# A nanobody against a MerR family protein, mutation by mutation

The starting design is a 121-residue nanobody that sits against a mostly helical surface of its target, a MerR family DNA-binding protein from Cyanophyceae. All three binding loops (CDRs) take part, along with some of the framework. Every structure and binding effect here is computed rather than measured.

Target sequence: MSAQDKKLFFIGQIAKLSGISITTIRYYEDLGLIKASGRTDSGFRQFSLKVLSYLEFIKQCQSFGLSLQEIKELFRIYDQQSTLTDETKRRLEDKILMLDNQIEALISLQAELKKLLSERINQ

Starting design: EVQLVESGGGVVQPGGSLRLSCAASGFSFSNYILYWYRQAAGIERELIASISKDSIAVYVDSVKGRFTISRDNSENTMYLQMNSLRAEDTGLYYCAAERLGFGLFNPLYYWGQGTLVTVSS

This is the structural model for those sequences.
Amino acid sequence: MSAQDKKLFFIGQIAKLSGISITTIRYYEDLGLIKASGRTDSGFRQFSLKVLSYLEFIKQCQSFGLSLQEIKELFRIYDQQSTLTDETKRRLEDKILMLDNQIEALISLQAELKKLLSERINQ
Amino acid sequence: EVQLVESGGGVVQPGGSLRLSCAASGFSFSNYILYWYRQAAGIERELIASISKDSIAVYVDSVKGRFTISRDNSENTMYLQMNSLRAEDTGLYYCAAERLGFGLFNPLYYWGQGTLVTVSS
């Protein structure tokens, strides 16, 4: 836990480890989705290794169709541990229902593919 | 039954070389960032090298040019080649694997048990 949180990395190292461009990392910082942990005396941004988890989470959420604004809202709830407004609670419930429906559809597709493969092997 | 197991530690003279291995069982390395840490007596564990899922390596300055991290996903194994070893490199060497993304709030992070490297004359 603590040792990796204390080591700081330049934006170029974060880009190498995450596979996300320096330009995109800066854009996420400008939007407030991630936060530099500090700066050098020369003003260069430094990040803890924890930022890699934030970057990958952003990428995965976008692949499921979430907007950057929606992702920022999720981080605000998590980081601040604030009380949910009724509006935010409803939005989260809607996203959960959407995910449940997608999971059911994927389970059905998996079952159909398994059946198809079984029929081909037996022929 | 997820496990990381380091091997390859031992006693070596200054200037010598060792190659450490970290083998995973119970999961695949393919979506993990992999790390080597070391811990000298009485000091906190320090990160020394990282390797991305696409095999891109990042090192701390104290080992850059002397150590090489690599991974072989087909063997589910990570390596640390340590050259030009110094007394300051003595310590326990741990591997770690971190799965990023949806585990942000409860990240999947695995640690090995450590392998001892002693650099002494």

Numbering runs sequentially along each chain, without an antibody scheme. Residues belong to the nanobody unless marked as the target's.

CDR3 lays Leu100, Phe102, Leu104 and Phe105 across a helical patch that includes target Leu52, Phe57, Phe64 and Tyr78. CDR2 covers target Lys16 and Leu17, and CDR1 meets target Leu49. Salt bridges join Lys53 to target Glu56 and Glu44 to target Lys6. Each trial modifies the running best, initially this design.

## The three loops and the target's helices

Tyr35 in CDR1 rests on target Leu49, and Ile56 in CDR2 on target Lys16. Would Tyr35Trp with Ile56Phe leave binding unaffected? Yes, predicted binding is essentially the same, and neither is kept. Trp35 holds the same partner, while Phe56 only grazes target Lys16 and Leu17, so the added bulk seems to buy nothing.

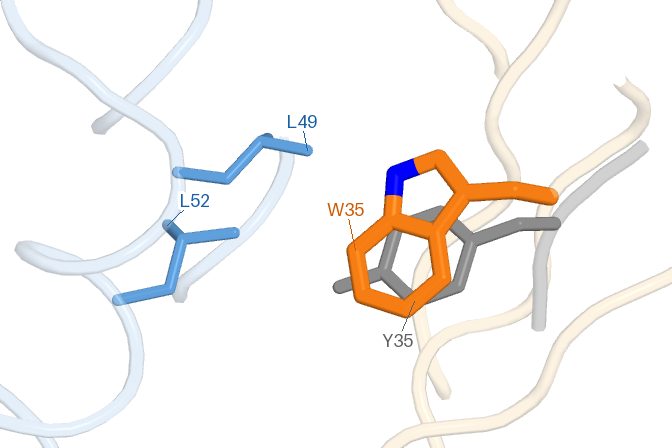
Tyr35Trp beside target Leu49 and Leu52, with the old side chain gray, the new one orange and target residues blue. In every panel, a dashed line is a polar contact in that particular model; the text counts only contacts that most of the models share.

Glu98 in CDR3 hydrogen-bonds to target Ser53. Does Glu98Asp leave binding unchanged? No, predicted binding falls sharply. The variant cannot be placed reliably on the target. Aspartate keeps the charge but is one carbon shorter, so reach or loop shape may be the problem.

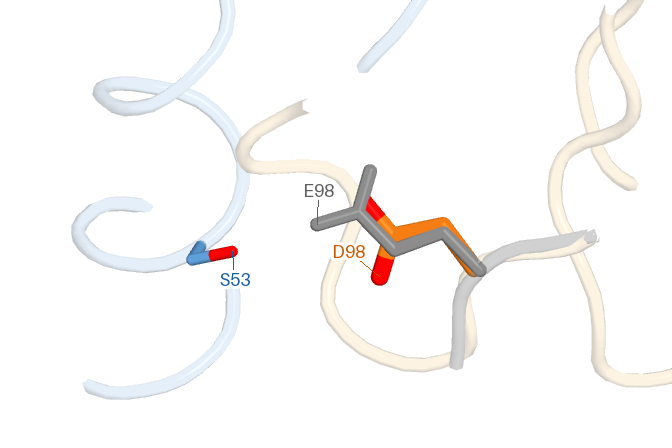
Glu98Asp near target Ser53, with the variant laid onto the earlier design's pose.

Ser50 in CDR2 touches target Leu17, while Leu100 lies against target Leu52, Ser53 and Glu56. How does Ser50Thr with Leu100Asn affect recognition? It is predicted to suffer. No dependable binding geometry emerges. Trading a packed leucine for a polar amide is a plausible cause, though this pair cannot separate the two effects.

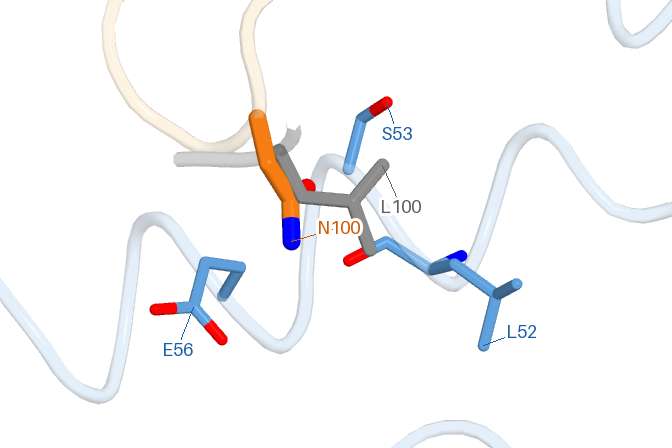
Leu100Asn beside target Leu52, Ser53 and Glu56.

Ile33 in CDR1 brushes target Leu17 and Leu52. After Ile33Glu, does the nanobody bind more or less avidly? Far less avidly, the prediction says. The new contacts are uncertain, but a charge beside two leucines would probably give up water without finding a partner.

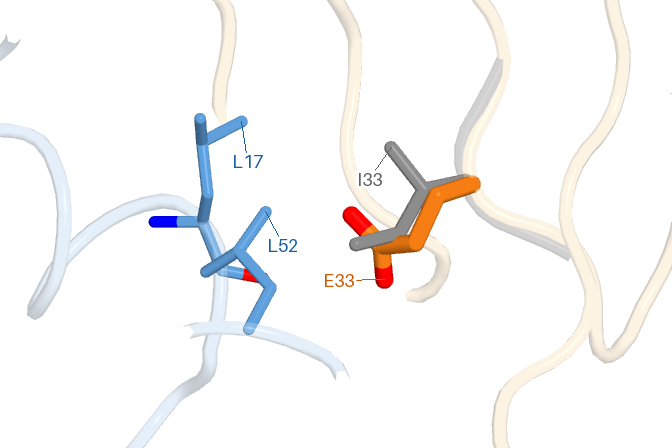
Ile33Glu near target Leu17 and Leu52, with the variant laid onto the earlier design's pose.

Ser50 sits on target Leu17, and Gly101 in CDR3 skims target Ser53, Glu56, Phe57 and Gln60. Is Ser50Phe with Gly101Leu affinity-enhancing, affinity-reducing or neutral? Affinity-reducing, as computed. The complex has no convincing arrangement, and either enlarged side chain might crowd the interface.

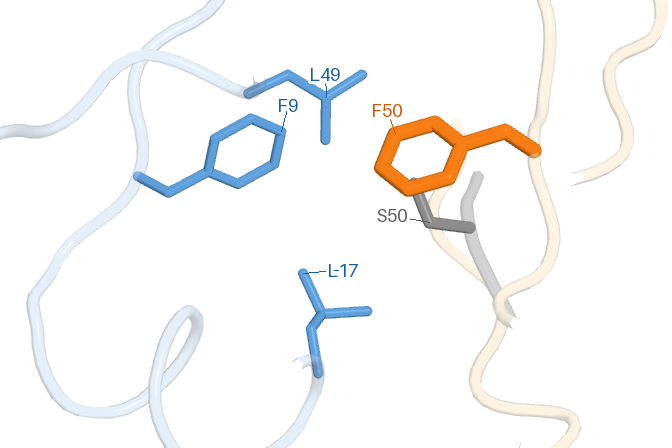
Ser50Phe beside target Phe9, Leu17 and Leu49.

## CDR3 and the surface around target Phe57

Leu104 nestles against target Ser53, Tyr54, Phe57 and Phe75, and Ser50 still meets target Leu17. Which binds more strongly, Ser50Thr with Leu104Phe or the running best? The variant is predicted to be stronger and becomes the running best. Thr50 stays on target Leu17, and Phe104 keeps leucine's partners while adding target Tyr78, although Val58 leaves target Lys16. A larger ring plausibly suits this aromatic patch, but either mutation could contribute.

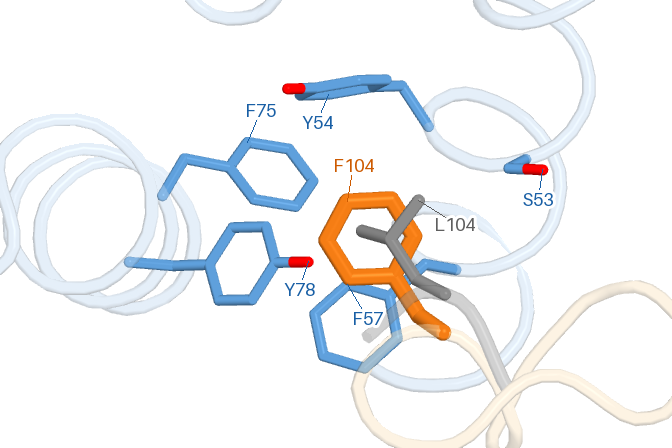
Leu104Phe among target Ser53, Tyr54, Phe57, Phe75 and Tyr78.

Ile33 now just reaches target Leu52, while Phe102 contacts target Phe57, Gln60, Cys61 and Phe64. Is it true that Ile33Met with Phe102Leu leaves binding unaffected? No, predicted binding rises, and both are carried forward. Met33 settles onto target Leu17. Leu102 still meets target Gln60 and Phe64, keeping a backbone hydrogen bond to the former, and Glu46 gains a salt bridge to target Lys7. Flexible methionine may fit its hydrophobic neighbors better, though its share is unknown.

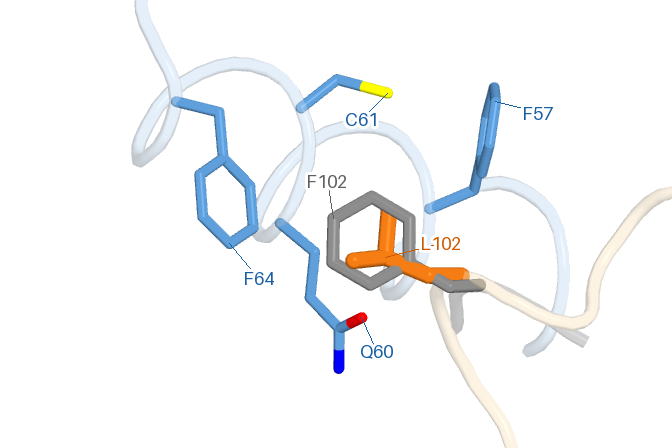
Phe102Leu beside target Phe57, Gln60, Cys61 and Phe64.

Leu100 lies across target Leu52, Ser53 and Glu56. Does Leu100Asp leave binding unchanged? No, computed binding drops steeply. There is no trustworthy placement to inspect, but aspartate likely sacrifices hydrophobic packing and repels target Glu56.

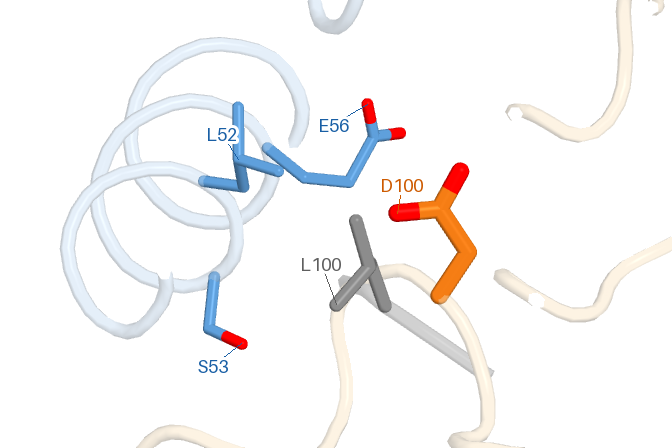
Leu100Asp beside target Leu52, Ser53 and Glu56.

Leu100 has those same partners, and Tyr109 in CDR3 leans on target Met1. What does Leu100Asn with Tyr109His do to recognition? It suffers badly in the prediction. Asn100 retains only target Glu56, His109 makes no lasting contact, and the Glu46 salt bridge disappears. Together with the earlier results, this suggests that position 100 needs a nonpolar side chain.

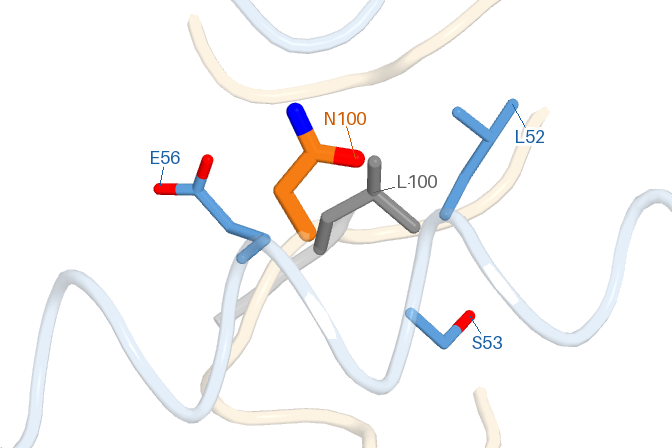
Leu100Asn with target Leu52, Ser53 and Glu56.

Phe105 sits against target Phe57 and Tyr78, and Ile56 against target Lys16. After Ile56Trp with Phe105Leu, is binding more or less avid? Less avid, as modelled. Trp56 keeps its partner, but Leu105 loses target Phe57. The Glu46 salt bridge and a contact between Thr50 and target Leu49 also go. Lost aromatic packing may be responsible, though tryptophan could share the blame.

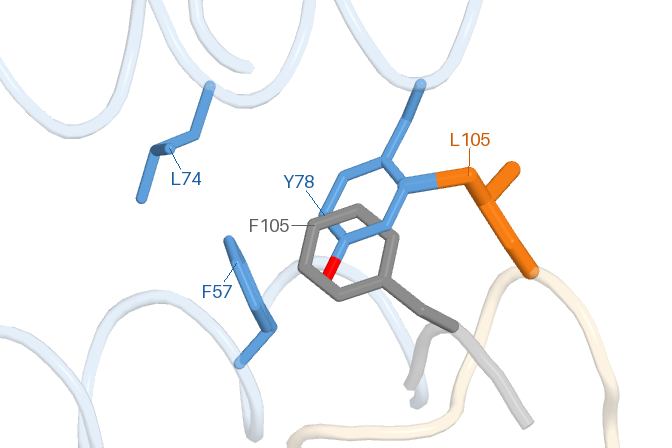
Phe105Leu beside target Phe57, Leu74 and Tyr78.

## CDR2 and target Lys16

Ile56 touches target Lys16, while nearby Tyr59 grazes target Phe9 and Gln13. Does Ile56Leu with Tyr59Met count as enhancing, reducing or neutral? Neutral for predicted affinity, so the running best stands. Leu56 does isoleucine's job, and Met59 has no stable target contact. Ala57 gains a backbone hydrogen bond to target Lys16 while Thr50 loses target Leu49, changes that may cancel.

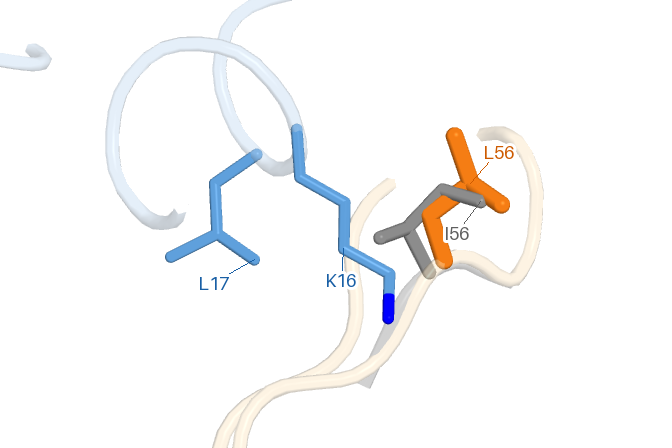
Ile56Leu beside target Lys16 and Leu17.

Gly101 lightly touches target Glu56, Phe57 and Gln60, and Ile56 remains on target Lys16. How does Ile56Tyr with Gly101Arg rank against the running best? The running best is predicted to bind more strongly. Tyr56 meets target Lys16 and Leu17, but Arg101 only skims target Glu56 and Gln60, forming no salt bridge. Met33, Glu46 and Leu47 all lose contacts, hinting that the extra bulk shifts the nanobody.

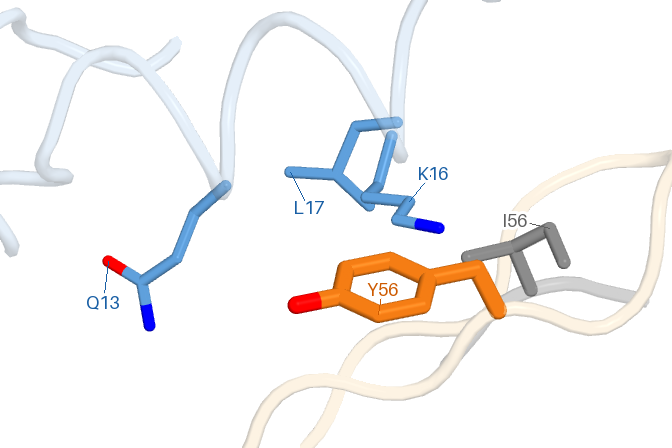
Ile56Tyr beside target Gln13, Lys16 and Leu17.

## In and around the loop contacts

Gly103 in CDR3 has no consistent contact with the target. Would Gly103Asn leave binding unaffected? No, predicted binding rises, and this becomes the running best. Asn103 has no regular target partner either. Leu102 gains target Cys61, while Glu98 loses its hydrogen bond to target Ser53. These contacts do not clearly explain the gain, which may come from loop shape. They also suggest that Glu98Asp disturbs more than a hydrogen bond.

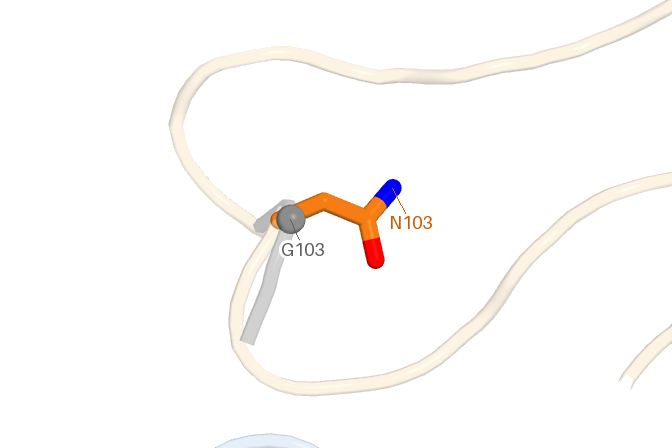
Gly103Asn, with no target residue close enough to draw.

Lys53 in CDR2 pairs with target Glu56. Does Lys53Arg leave binding unchanged? Yes, it is about the same in the prediction, and lysine stays. Arginine preserves the salt bridge, so either positive side chain seems to serve, although Met33 slips off target Leu17 and Leu52.

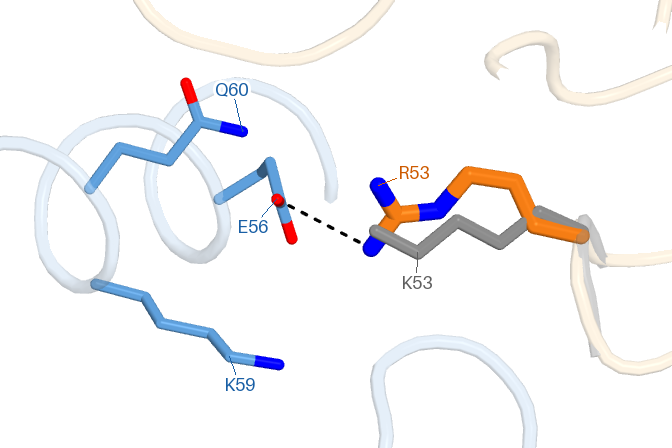
Lys53Arg beside target Glu56, Lys59 and Gln60.

Met33 rests on target Leu17 and Leu52, and Ile56 on target Lys16. How does Met33Leu with Ile56Asn affect recognition? Modelled recognition looks essentially the same, and neither is kept. Leu33 loosens its contacts, while Asn56 stays against target Lys16 and hydrogen-bonds to its backbone. Ala57 adds a backbone hydrogen bond to that residue too, so polar gains may offset lost packing.

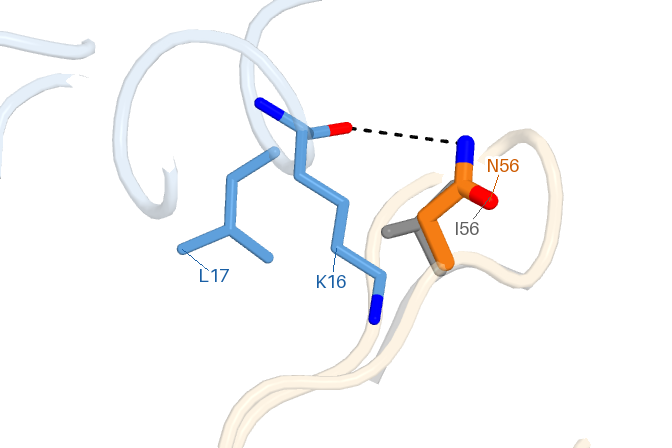
Ile56Asn beside target Lys16 and Leu17.

Phe104 now contacts target Ser53, Tyr54, Phe57 and Phe75. After Phe104Ile, does the nanobody bind more or less avidly? Less avidly, by prediction. Ile104 misses target Phe75 and Leu102 loses target Cys61, although Glu98 recovers its hydrogen bond. The smaller, branched side chain probably cannot span the aromatic patch.

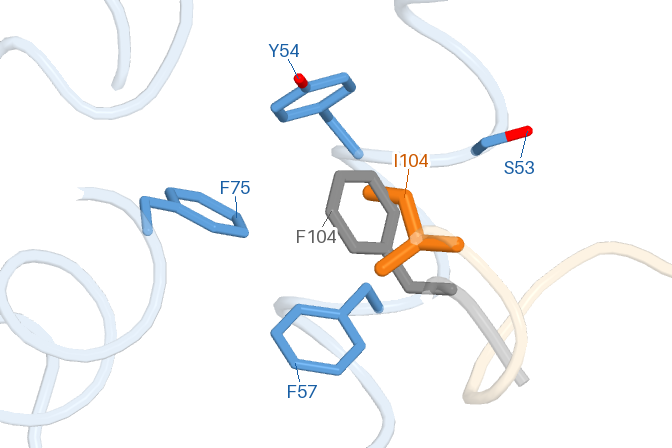
Phe104Ile beside target Ser53, Tyr54, Phe57 and Phe75.

Tyr35 covers target Leu49, and Gly101 brushes target Glu56, Phe57 and Gln60. Is Tyr35Glu with Gly101Val enhancing, reducing or neutral? It greatly reduces predicted affinity. Glu35 hardly reaches target Leu49. Val101 presses on target Glu56 and Gln60, and Tyr37 gains target Ala3, but Met33 leaves target Leu17 and Leu102 loses both its packing and its hydrogen bond with target Gln60. A charge beside leucine, crowding in CDR3, or both could explain the drop.

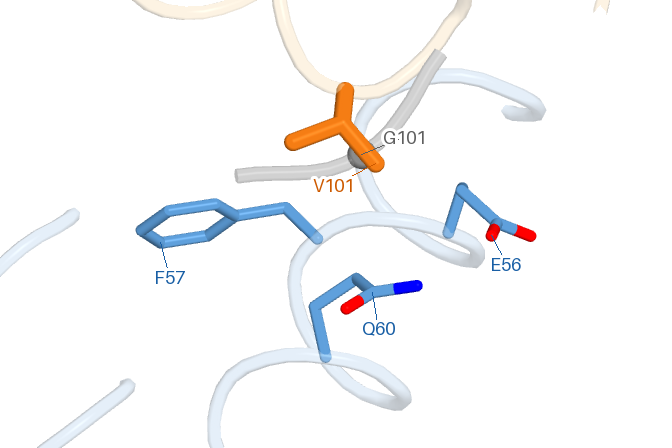
Gly101Val beside target Glu56, Phe57 and Gln60.

## The whole interface

The best design overall carries Ile33Met, Ser50Thr, Phe102Leu, Gly103Asn and Leu104Phe. It is predicted to bind far better than the starting design, with moderate confidence in the modelled interface.

Final design: EVQLVESGGGVVQPGGSLRLSCAASGFSFSNYMLYWYRQAAGIERELIATISKDSIAVYVDSVKGRFTISRDNSENTMYLQMNSLRAEDTGLYYCAAERLGLNFFNPLYYWGQGTLVTVSS

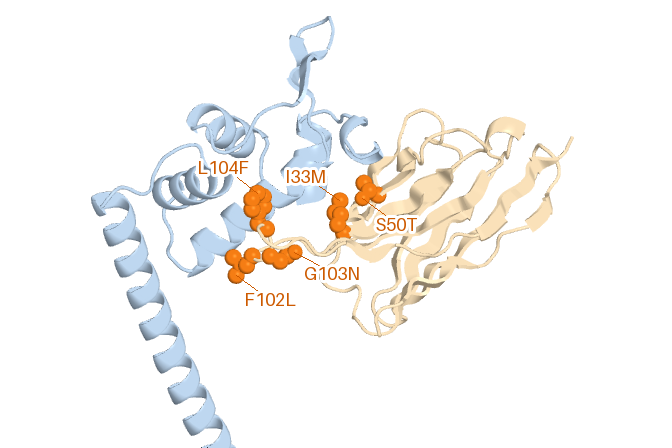
The final complex, with the target pale blue, the nanobody pale orange and side chains that differ from the start as orange spheres.

Against this target, the predictions favor a hydrophobic CDR3 face: leucine at 100, Leu102 with its backbone bonded to target Gln60, and phenylalanine at 104 and probably 105 against the target's aromatic residues. They also prefer asparagine to glycine at 103 and glutamate to aspartate at 98, perhaps for loop shape.

Around target Leu17, Leu49 and Leu52, they favor uncharged packing from Met33, Tyr35 and Thr50. Either lysine or arginine at 53 can face target Glu56, and position 56 appears to accept varied side chains.

The things to avoid are acidic residues at 33, 100 and possibly 35, asparagine at 100, and isoleucine at 104. Glycine looks safest at 101, since every variant that enlarges it is predicted to bind more weakly, although each also carries a second mutation.